Antibody Fv design against a multi-ubiquitin domain-containing protein from Hyphomicrobiales

Target sequence: MANPNADTVEIFVNTQPHHVSKGEISHADLVKIAYGVVGEEVRGYSVTYERGPNPDKPDDVLPFGGSIKVKKDMRFDVFPTGRS

Starting Fv, numbered sequentially along each chain: VH: QVQLVQSGAEVKKPGASVKVSCKASGYISKSSNISWVRQAPGQGIEWMGWIHERYGFPNYAQKVQGRVTMTTDRSTSTAYMDLRSLRSDDTAVYYCARITFETRSDDDGTEIEYVWGQGTTVTVSS VL: DVVMTQSPLSLPVTLGQPASISCRSSQSSPSNPNDLGLNWFQQRPGQSPRRLIYKASNRDSGVPDRFSGSGSGTDFTLKISRVEAEDVGFYYCMQSVNQLYTFGGGTKVEIK

Modelled complex:
């Protein structure tokens, strides 16, 4: 009945594959995955995604403080944008 | 289908700089990172870093940190690698490449453009 | 600091016979198995490298099924079940850990 891999999905963060838990993933989670950065400094990073869960807008920005439902093969780009 | 076309061979003296270009031609369906690697004569492949094609943020290998700058020009679909303070052991063939860990094509048939440039020979000699 | 160690450095093989190349990583990915970030590349004489295997065991499109990859953790193997003349060249493993890529030292395959 239970599959050991049934609780995770594969996504790509800056082209690198990662297995993450099913459900939602936050902007902060993705910054930590990509750069190991946590806390207040997370605000200095931008996150965009492709192949998202909304078929009407599968490619969009994930804003600071936001979360999104994970979908297999989502592509996340996480990059510093400096403090503005 | 995408091709990466690099600039021509360079001969430089120690202490100089070199800037290698890498132009993407053809349709790009998915953004990716452009990696720069080099291969010294008779040696293996050494990764130097990558830069994101669309957003222009780089990530450098520690061995070349401080001597390398990678940039992109979105208007010409060209990535650049500028290596400064050249030494004789920088003599190598330099490649740009779209390196990915995804299937070459998606489940829906969309191809992931995975390609290496033809290489640029840089010779550093006095 | 990831180090990728390949063996052998030189592999003379007879046409039609199997060949096997090993790759050992000095560390595994903290959050993902090494097999997610492990690729194999082929570089034929005078050509740019091309990807053969991604995520340790998946053949790239257009790669003959005589090539297979296996392994996990820190130990990985590329096998060619029956070597053909076109398989001459260098083979490299490459691992991605924490946004950094590291290539192995390479293995030269040549027909004896």
């Amino acid at each position: 009945m239970a599959n050991p891999n049934a609780d995770t999905v594969e996504i790509f963060v800056n082209t690198q594959p990662h297995h993450v838990s099913k459900g939602e993933i936050s902007h902060a989670d993705l910054v930590k995955i990509a750069y190991g950065v946590v806390g207040e400094e997370v605000r200095g990073y931008s996150v965009t995604y492709e192949r998202g869960p909304n078929p009407d807008k599968p490619d969009d920005v994930l804003p600071f403080g936001g979360s999104i439902k994970v979908k297999k093969d989502m592509r996340f780009d996480v990059f510093p944008t400096g403090r503005s | 289908q995408v091709q990466l076309v690099q600039s021509g061979a360079e001969v430089k003296k120690p202490g100089a700089s070199v800037k290698v270009s890498c132009k993407a031609s053809g349709y790009i369906s998915k953004s990716s990172n452009i990696s720069w690697v080099r291969q010294a004569p008779g040696q293996g492949i050494e990764w130097m870093g990558w830069i994101h094609e669309r957003y222009g943020f780089p990530n450098y290998a520690q061995k070349v940190q401080g001597r390398v700058t990678m940039t992109t020009d979105r208007s010409t679909s060209t990535a650049y690698m500028d290596l400064r303070s050249l030494r004789s052991d920088d003599t190598a063939v330099y490649y740009c490449a779209r390196i990915t860990f995804e299937t070459r094509s998606d489940d829906d048939g969309t191809e992931i453009e995975y390609v290496w440039g033809q290489g640029t020979t840089v010779t550093v000699s006095s | 600091d990831v180090v990728m160690t390949q063996s052998p450095l030189s592999l003379p093989v007879t046409l039609g016979q199997p060949a096997s190349i090993s790759c050992r990583s000095s560390q595994s990915s903290p959050s993902n198995p090494n097999d997610l970030g492990l690729n194999w590349f082929q570089q034929r004489p005078g050509q740019s490298p091309r990807r053969l295997i991604y995520k340790a065991s998946n053949r790239d499109s257009g790669v003959p099924d005589r090539f297979s990859g296996s392994g996990s953790g820190t130990d990985f193997t590329l096998k060619i079940s029956r070597v053909e003349a076109e398989d001459v060249g260098f083979y490299y493993c490459m691992q991605s850990v924490n946004q950094l890529y590291t290539f192995g030292g390479g293995t030269k395959v040549e027909i004896k």

Every structure and binding outcome here is a computed prediction, and nothing has been measured.

1. The first candidate makes heavy W50I in CDR-H2, where the tryptophan lies against target N14. Predicted affinity falls steeply, and the starting design remains the running best. The variant has no reliable bound arrangement to inspect. A plausible reason is that the broad indole ring gives the N14 loop a surface that a short, branched isoleucine cannot supply.

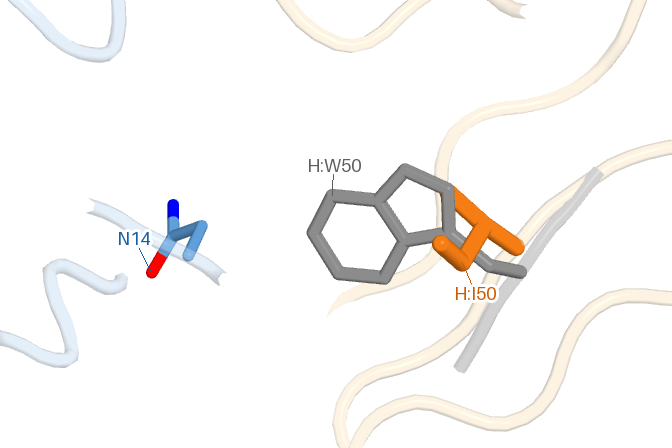
Heavy W50I is overlaid on the earlier pose near target N14, with the old side chain gray, the new one orange and target residues blue. In every panel, a dashed line is a polar contact in that particular model; the text goes by what most predictions agree on, which may be fewer bonds.

2. Heavy F101L replaces a CDR-H3 phenylalanine that rests on target P17. The candidate is expected to be a stronger binder and becomes the running best. The pose shifts, and the leucine settles against target F12, T15 and R75. Heavy T103 gains a hydrogen bond to R75 and heavy D108 pairs with R51, while heavy E102 and S31 give up contacts in that area. The smaller, more flexible side chain probably lets the loop seat differently, so the gain may belong to the whole rearrangement.

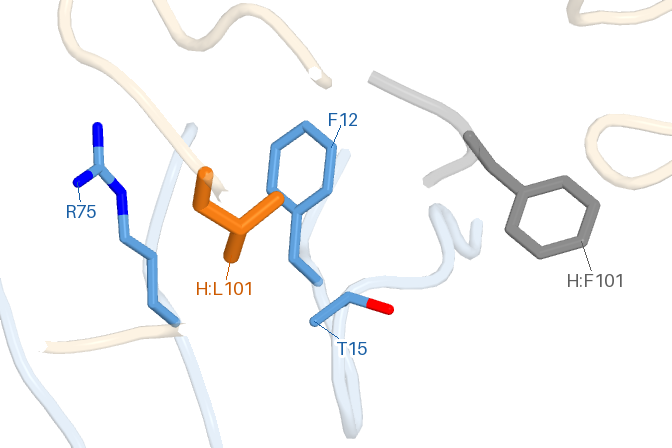
Heavy F101L is shown with target F12, T15 and R75, the old binder superimposed on the new pose.

3. This candidate combines heavy S31R, heavy T110L and light S96T. Heavy S31 hydrogen-bonds to target E50, heavy T110 touches F12 and hydrogen-bonds to R51, D73 and R75, and light S96 grazes Q16. Predicted affinity is essentially unchanged, and the edits are not kept. The arginine forms salt bridges with target E50 and D77 but also sits near the positive R75. The leucine trades hydrogen bonds for packing against F12, R51 and D73, the new threonine leans on Q16, and heavy T103 loses its bond to R75. Gains and losses may cancel.

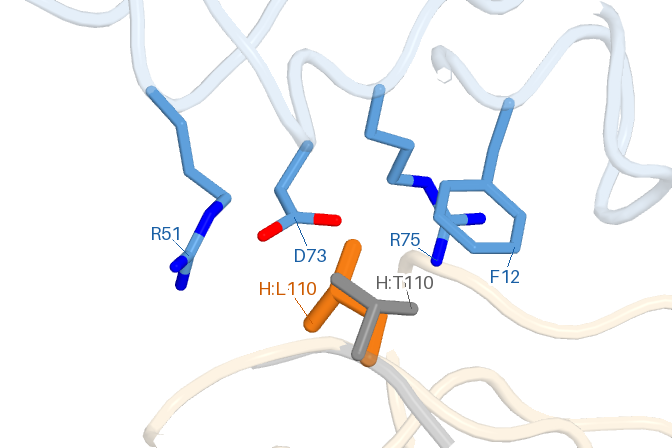
Heavy T110L is shown among target F12, R51, D73 and R75.

4. Heavy N33L changes a CDR-H1 asparagine that hydrogen-bonds to target T15. The edit is expected to hurt badly and is dropped. No convincing complex emerges. Leucine is similar in size but cannot form side-chain hydrogen bonds, which suggests that this spot beside the target's polar loop needs a polar partner.

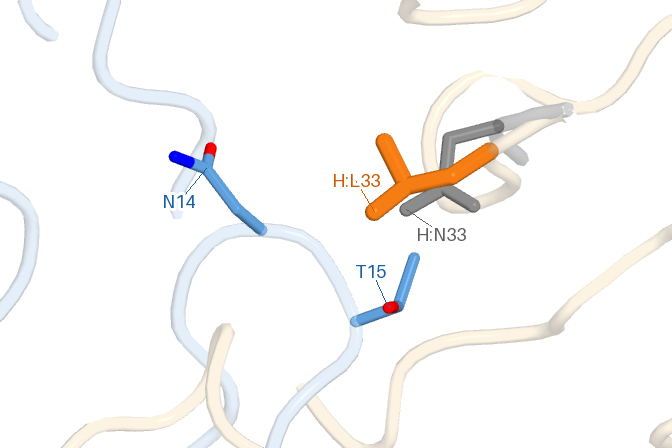
Heavy N33L is overlaid on the earlier pose beside target N14 and T15.

5. In CDR-H3, heavy T103N replaces the threonine that hydrogen-bonds to target R75. The predicted effect is strongly negative, so the running best stands. The model cannot place this variant with confidence. Losing the bond is an insufficient explanation, since candidate 3 loses it too at no net cost. Asparagine might favor a different loop shape, but the contacts do not settle the matter.

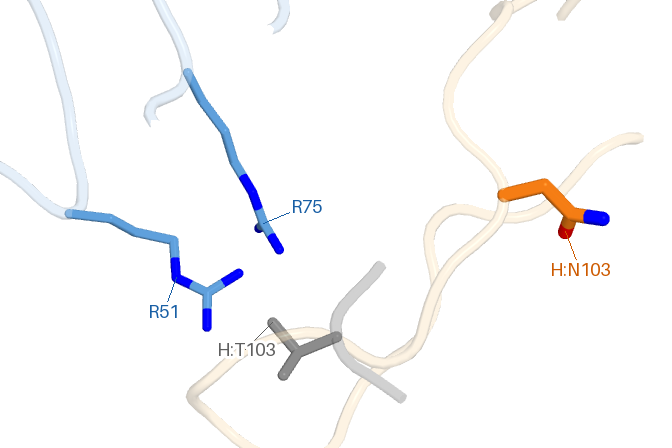
Heavy T103N is overlaid on the earlier pose near target R51 and R75.

6. Heavy F57L, heavy T110S and light N98D come together. Heavy F57 in CDR-H2 covers target F79 and P80, heavy T110 sits among F12, R51, D73 and R75, and light N98 brushes I33 and A34. This candidate is expected to be a much weaker binder and is set aside. Its binding mode is uncertain. Removing an aromatic ring, trimming the threonine or adding a charge near nonpolar helix residues could each be responsible.

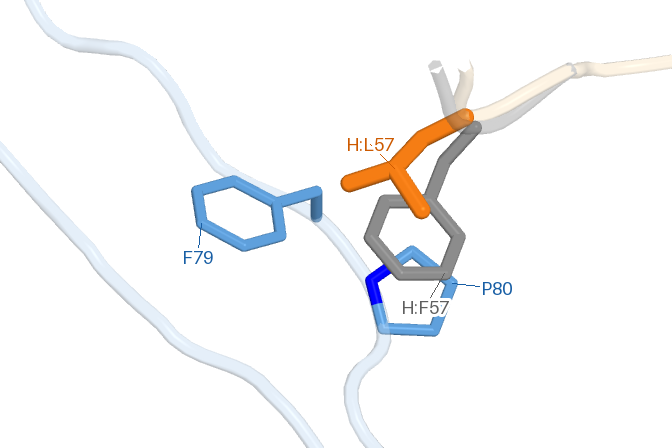
Heavy F57L is overlaid on the earlier pose with target F79 and P80.

7. Heavy T110F puts an aromatic ring in place of the threonine that touches target F12 and bonds to R51, D73 and R75. Predicted affinity falls sharply, and the edit is discarded. There is no dependable pose. Leucine also gives up those hydrogen bonds and is tolerated in candidate 3, so the ring's bulk and rigidity are the likelier problem.

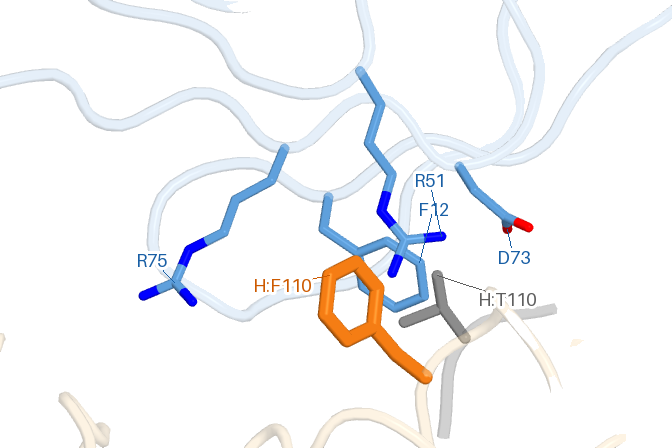
Heavy T110F is shown with target F12, R51, D73 and R75.

8. Heavy S31R and T110L return, now with light G37L in CDR-L1. The serine bonds to target E50, the threonine contacts F12, R51, D73 and R75, and the glycine has no lasting target contact. The predicted effect is positive, and all three edits enter the running best. Heavy R31 again pairs with E50 and D77, heavy L110 lies against F12, R51 and D73, and light L37 reaches Q16. Heavy Y55 gains packing with T48 and light Q99 bonds to N14, although heavy H52, T103 and D108 lose polar contacts. Comparison with candidate 3 suggests that the light-chain leucine usefully fills space, but light S96T is also absent here, so no edit is isolated.

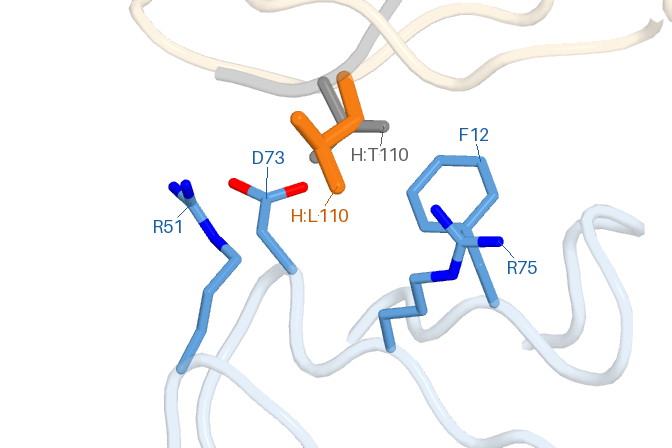
Heavy T110L is drawn alongside target F12, R51, D73 and R75.

9. Heavy L110Y exchanges the leucine lying against target F12, R51 and D73 for tyrosine. A far weaker binder is expected, and leucine stays. The tyrosine still meets F12 and R51 but touches R75 instead of D73. Farther away, heavy Y55 loses its hold on T48 and heavy N33 its packing with T15. Together with candidate 7, this suggests that an aromatic ring fits poorly here and disturbs the rest of the interface.

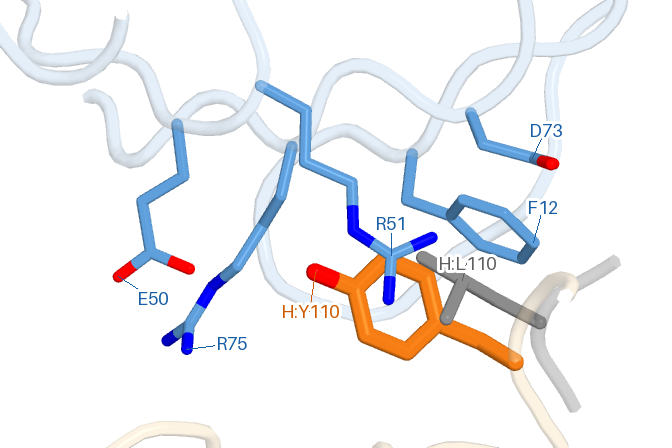
Heavy L110Y is shown with target F12, E50, R51, D73 and R75.

10. Light P33D alters a CDR-L1 proline that makes no consistent contact with the target. Predicted affinity rises, and this candidate becomes the running best. The aspartate only skims target H18 and H19, too little to explain the gain. Freeing the backbone from proline may help, as may placing an acid near histidines.

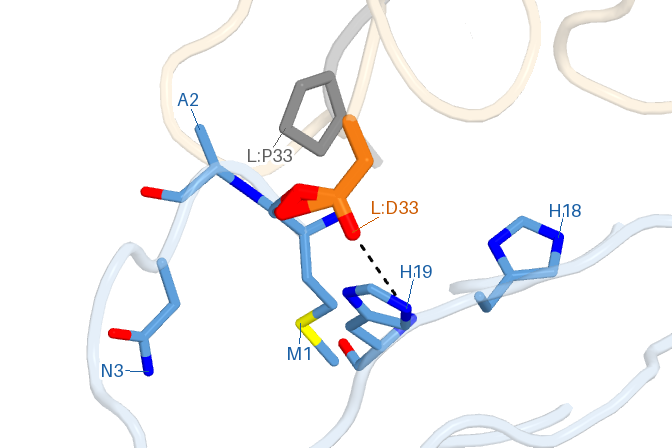
Light P33D is shown near target H18, H19 and the N-terminal M1, A2 and N3.

11. Heavy K30R swaps one positive side chain for another at a CDR-H1 position that stays clear of the target. The predicted effect is neutral, and lysine is retained. The arginine finds no partner either, though heavy I112 picks up contact with target T15. A conservative change away from the interface presumably has little to act on.

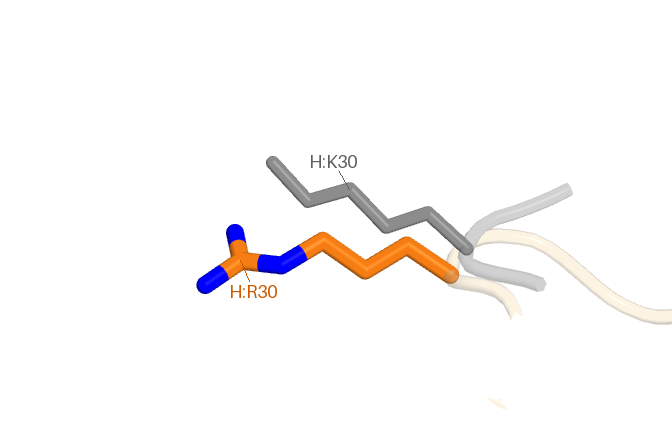
Heavy K30R is shown with no target residue close enough to draw.

12. The edits are heavy Y55T, N59L and T103V. In CDR-H2, heavy Y55 bonds to target T48 and spreads over T48, D77 and F79, while heavy N59 bonds to Y35. Heavy T103 now just brushes R51. The combination is expected to hurt and is not adopted. The new threonine keeps only F79, the leucine loses Y35, and the valine grazes R51 and R75. Heavy W50 and light Q99 also lose contact with N14. Reduced CDR-H2 coverage is a likely cause, though the edits cannot be separated.

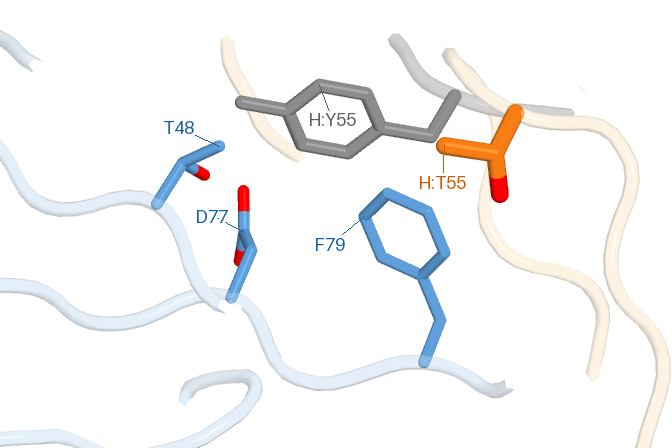
Heavy Y55T is shown against target T48, D77 and F79.

13. This candidate joins heavy T103R, heavy G109S and light N58I. Heavy T103 lightly touches target R51, heavy G109 skirts K72 and D73, and light N58 in CDR-L2 is out of contact. Predicted affinity holds level, as does the running best. The arginine brings a like charge near R51, the serine remains marginal, and the isoleucine reaches nothing. These positions seem peripheral in the current pose, which may be why the repulsion carries no evident cost.

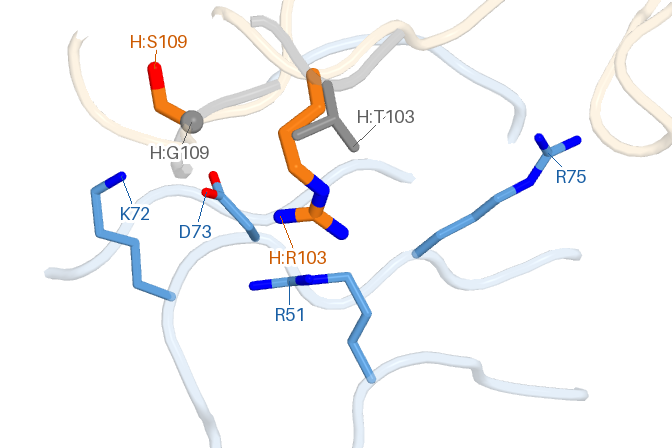
Heavy T103R and G109S are shown near target R51, K72, D73 and R75.

14. Heavy I112P replaces a CDR-H3 isoleucine resting against target Q16. The edit is expected to make little difference and is not carried forward. The proline makes only glancing contact with target F12, T15, Q16 and P17. Either the isoleucine's packing matters little, or a stiffer loop offsets its loss.

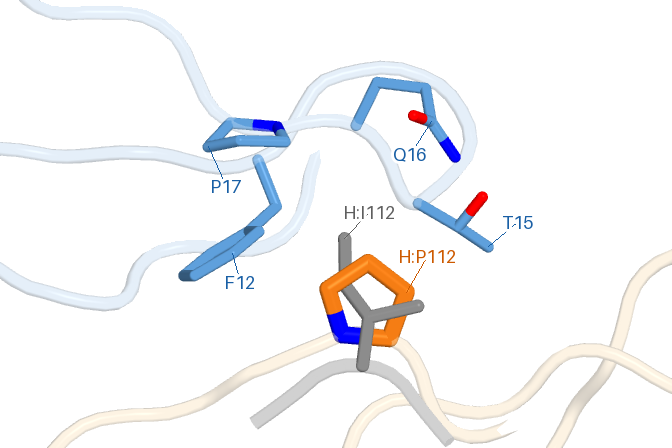
Heavy I112P is shown beside target F12, T15, Q16 and P17.

15. Light L36G removes the CDR-L1 side chain that lies across target P17, H18 and H19. Predicted affinity falls a long way, so the leucine is kept. Glycine scarcely reaches P17, and heavy Y55 loses packing with T48, although light Y101 gains some with Q16. The leucine probably anchors the light chain on this strand, and glycine may also loosen the loop.

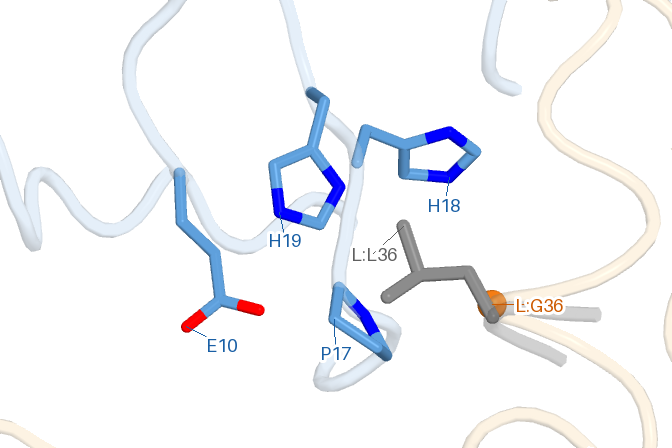
Light L36G is shown with target E10, P17, H18 and H19.

The best design overall is candidate 10, which carries heavy S31R, F101L and T110L with light P33D and G37L. It is expected to be a much stronger binder than the starting Fv, and its modelled interface is moderately confident.

Final sequences: VH: QVQLVQSGAEVKKPGASVKVSCKASGYISKRSNISWVRQAPGQGIEWMGWIHERYGFPNYAQKVQGRVTMTTDRSTSTAYMDLRSLRSDDTAVYYCARITLETRSDDDGLEIEYVWGQGTTVTVSS VL: DVVMTQSPLSLPVTLGQPASISCRSSQSSPSNDNDLLLNWFQQRPGQSPRRLIYKASNRDSGVPDRFSGSGSGTDFTLKISRVEAEDVGFYYCMQSVNQLYTFGGGTKVEIK

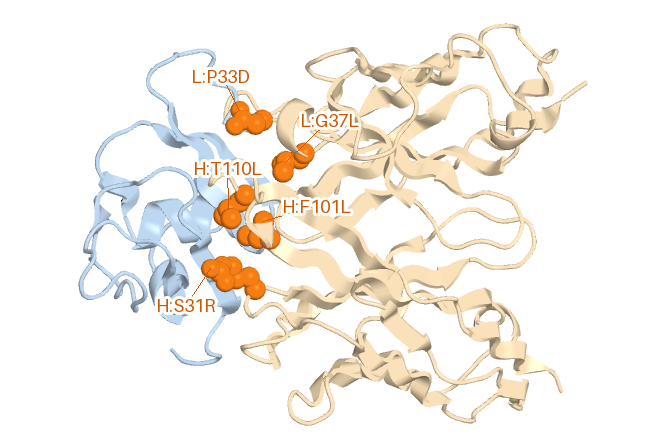
The final complex shows the target in pale blue, the binder in pale orange and the side chains that differ from the start as orange spheres.

The predictions favor a binder that covers the target from N14 to H19 and the adjoining strand surface. Single edits give the clearest guidance: a broad tryptophan at heavy 50 against N14, a polar asparagine at heavy 33 beside T15, and a nonpolar leucine at light 36 across P17, H18 and H19. Around target F12, leucine suits heavy 101 and fits at heavy 110. Aspartate is preferred to proline at light 33, for unclear reasons.

Grouped edits give more tentative support to aromatics at heavy 55 and 57 over target T48, D77, F79 and P80, a hydrogen-bonding side chain at heavy 59 for Y35, arginine at heavy 31 facing E50, and leucine at light 37 near Q16 and P17. The predictions argue against aromatic rings at heavy 110, asparagine at heavy 103, and stripping bulk or polarity from the anchors at heavy 50, heavy 33 and light 36.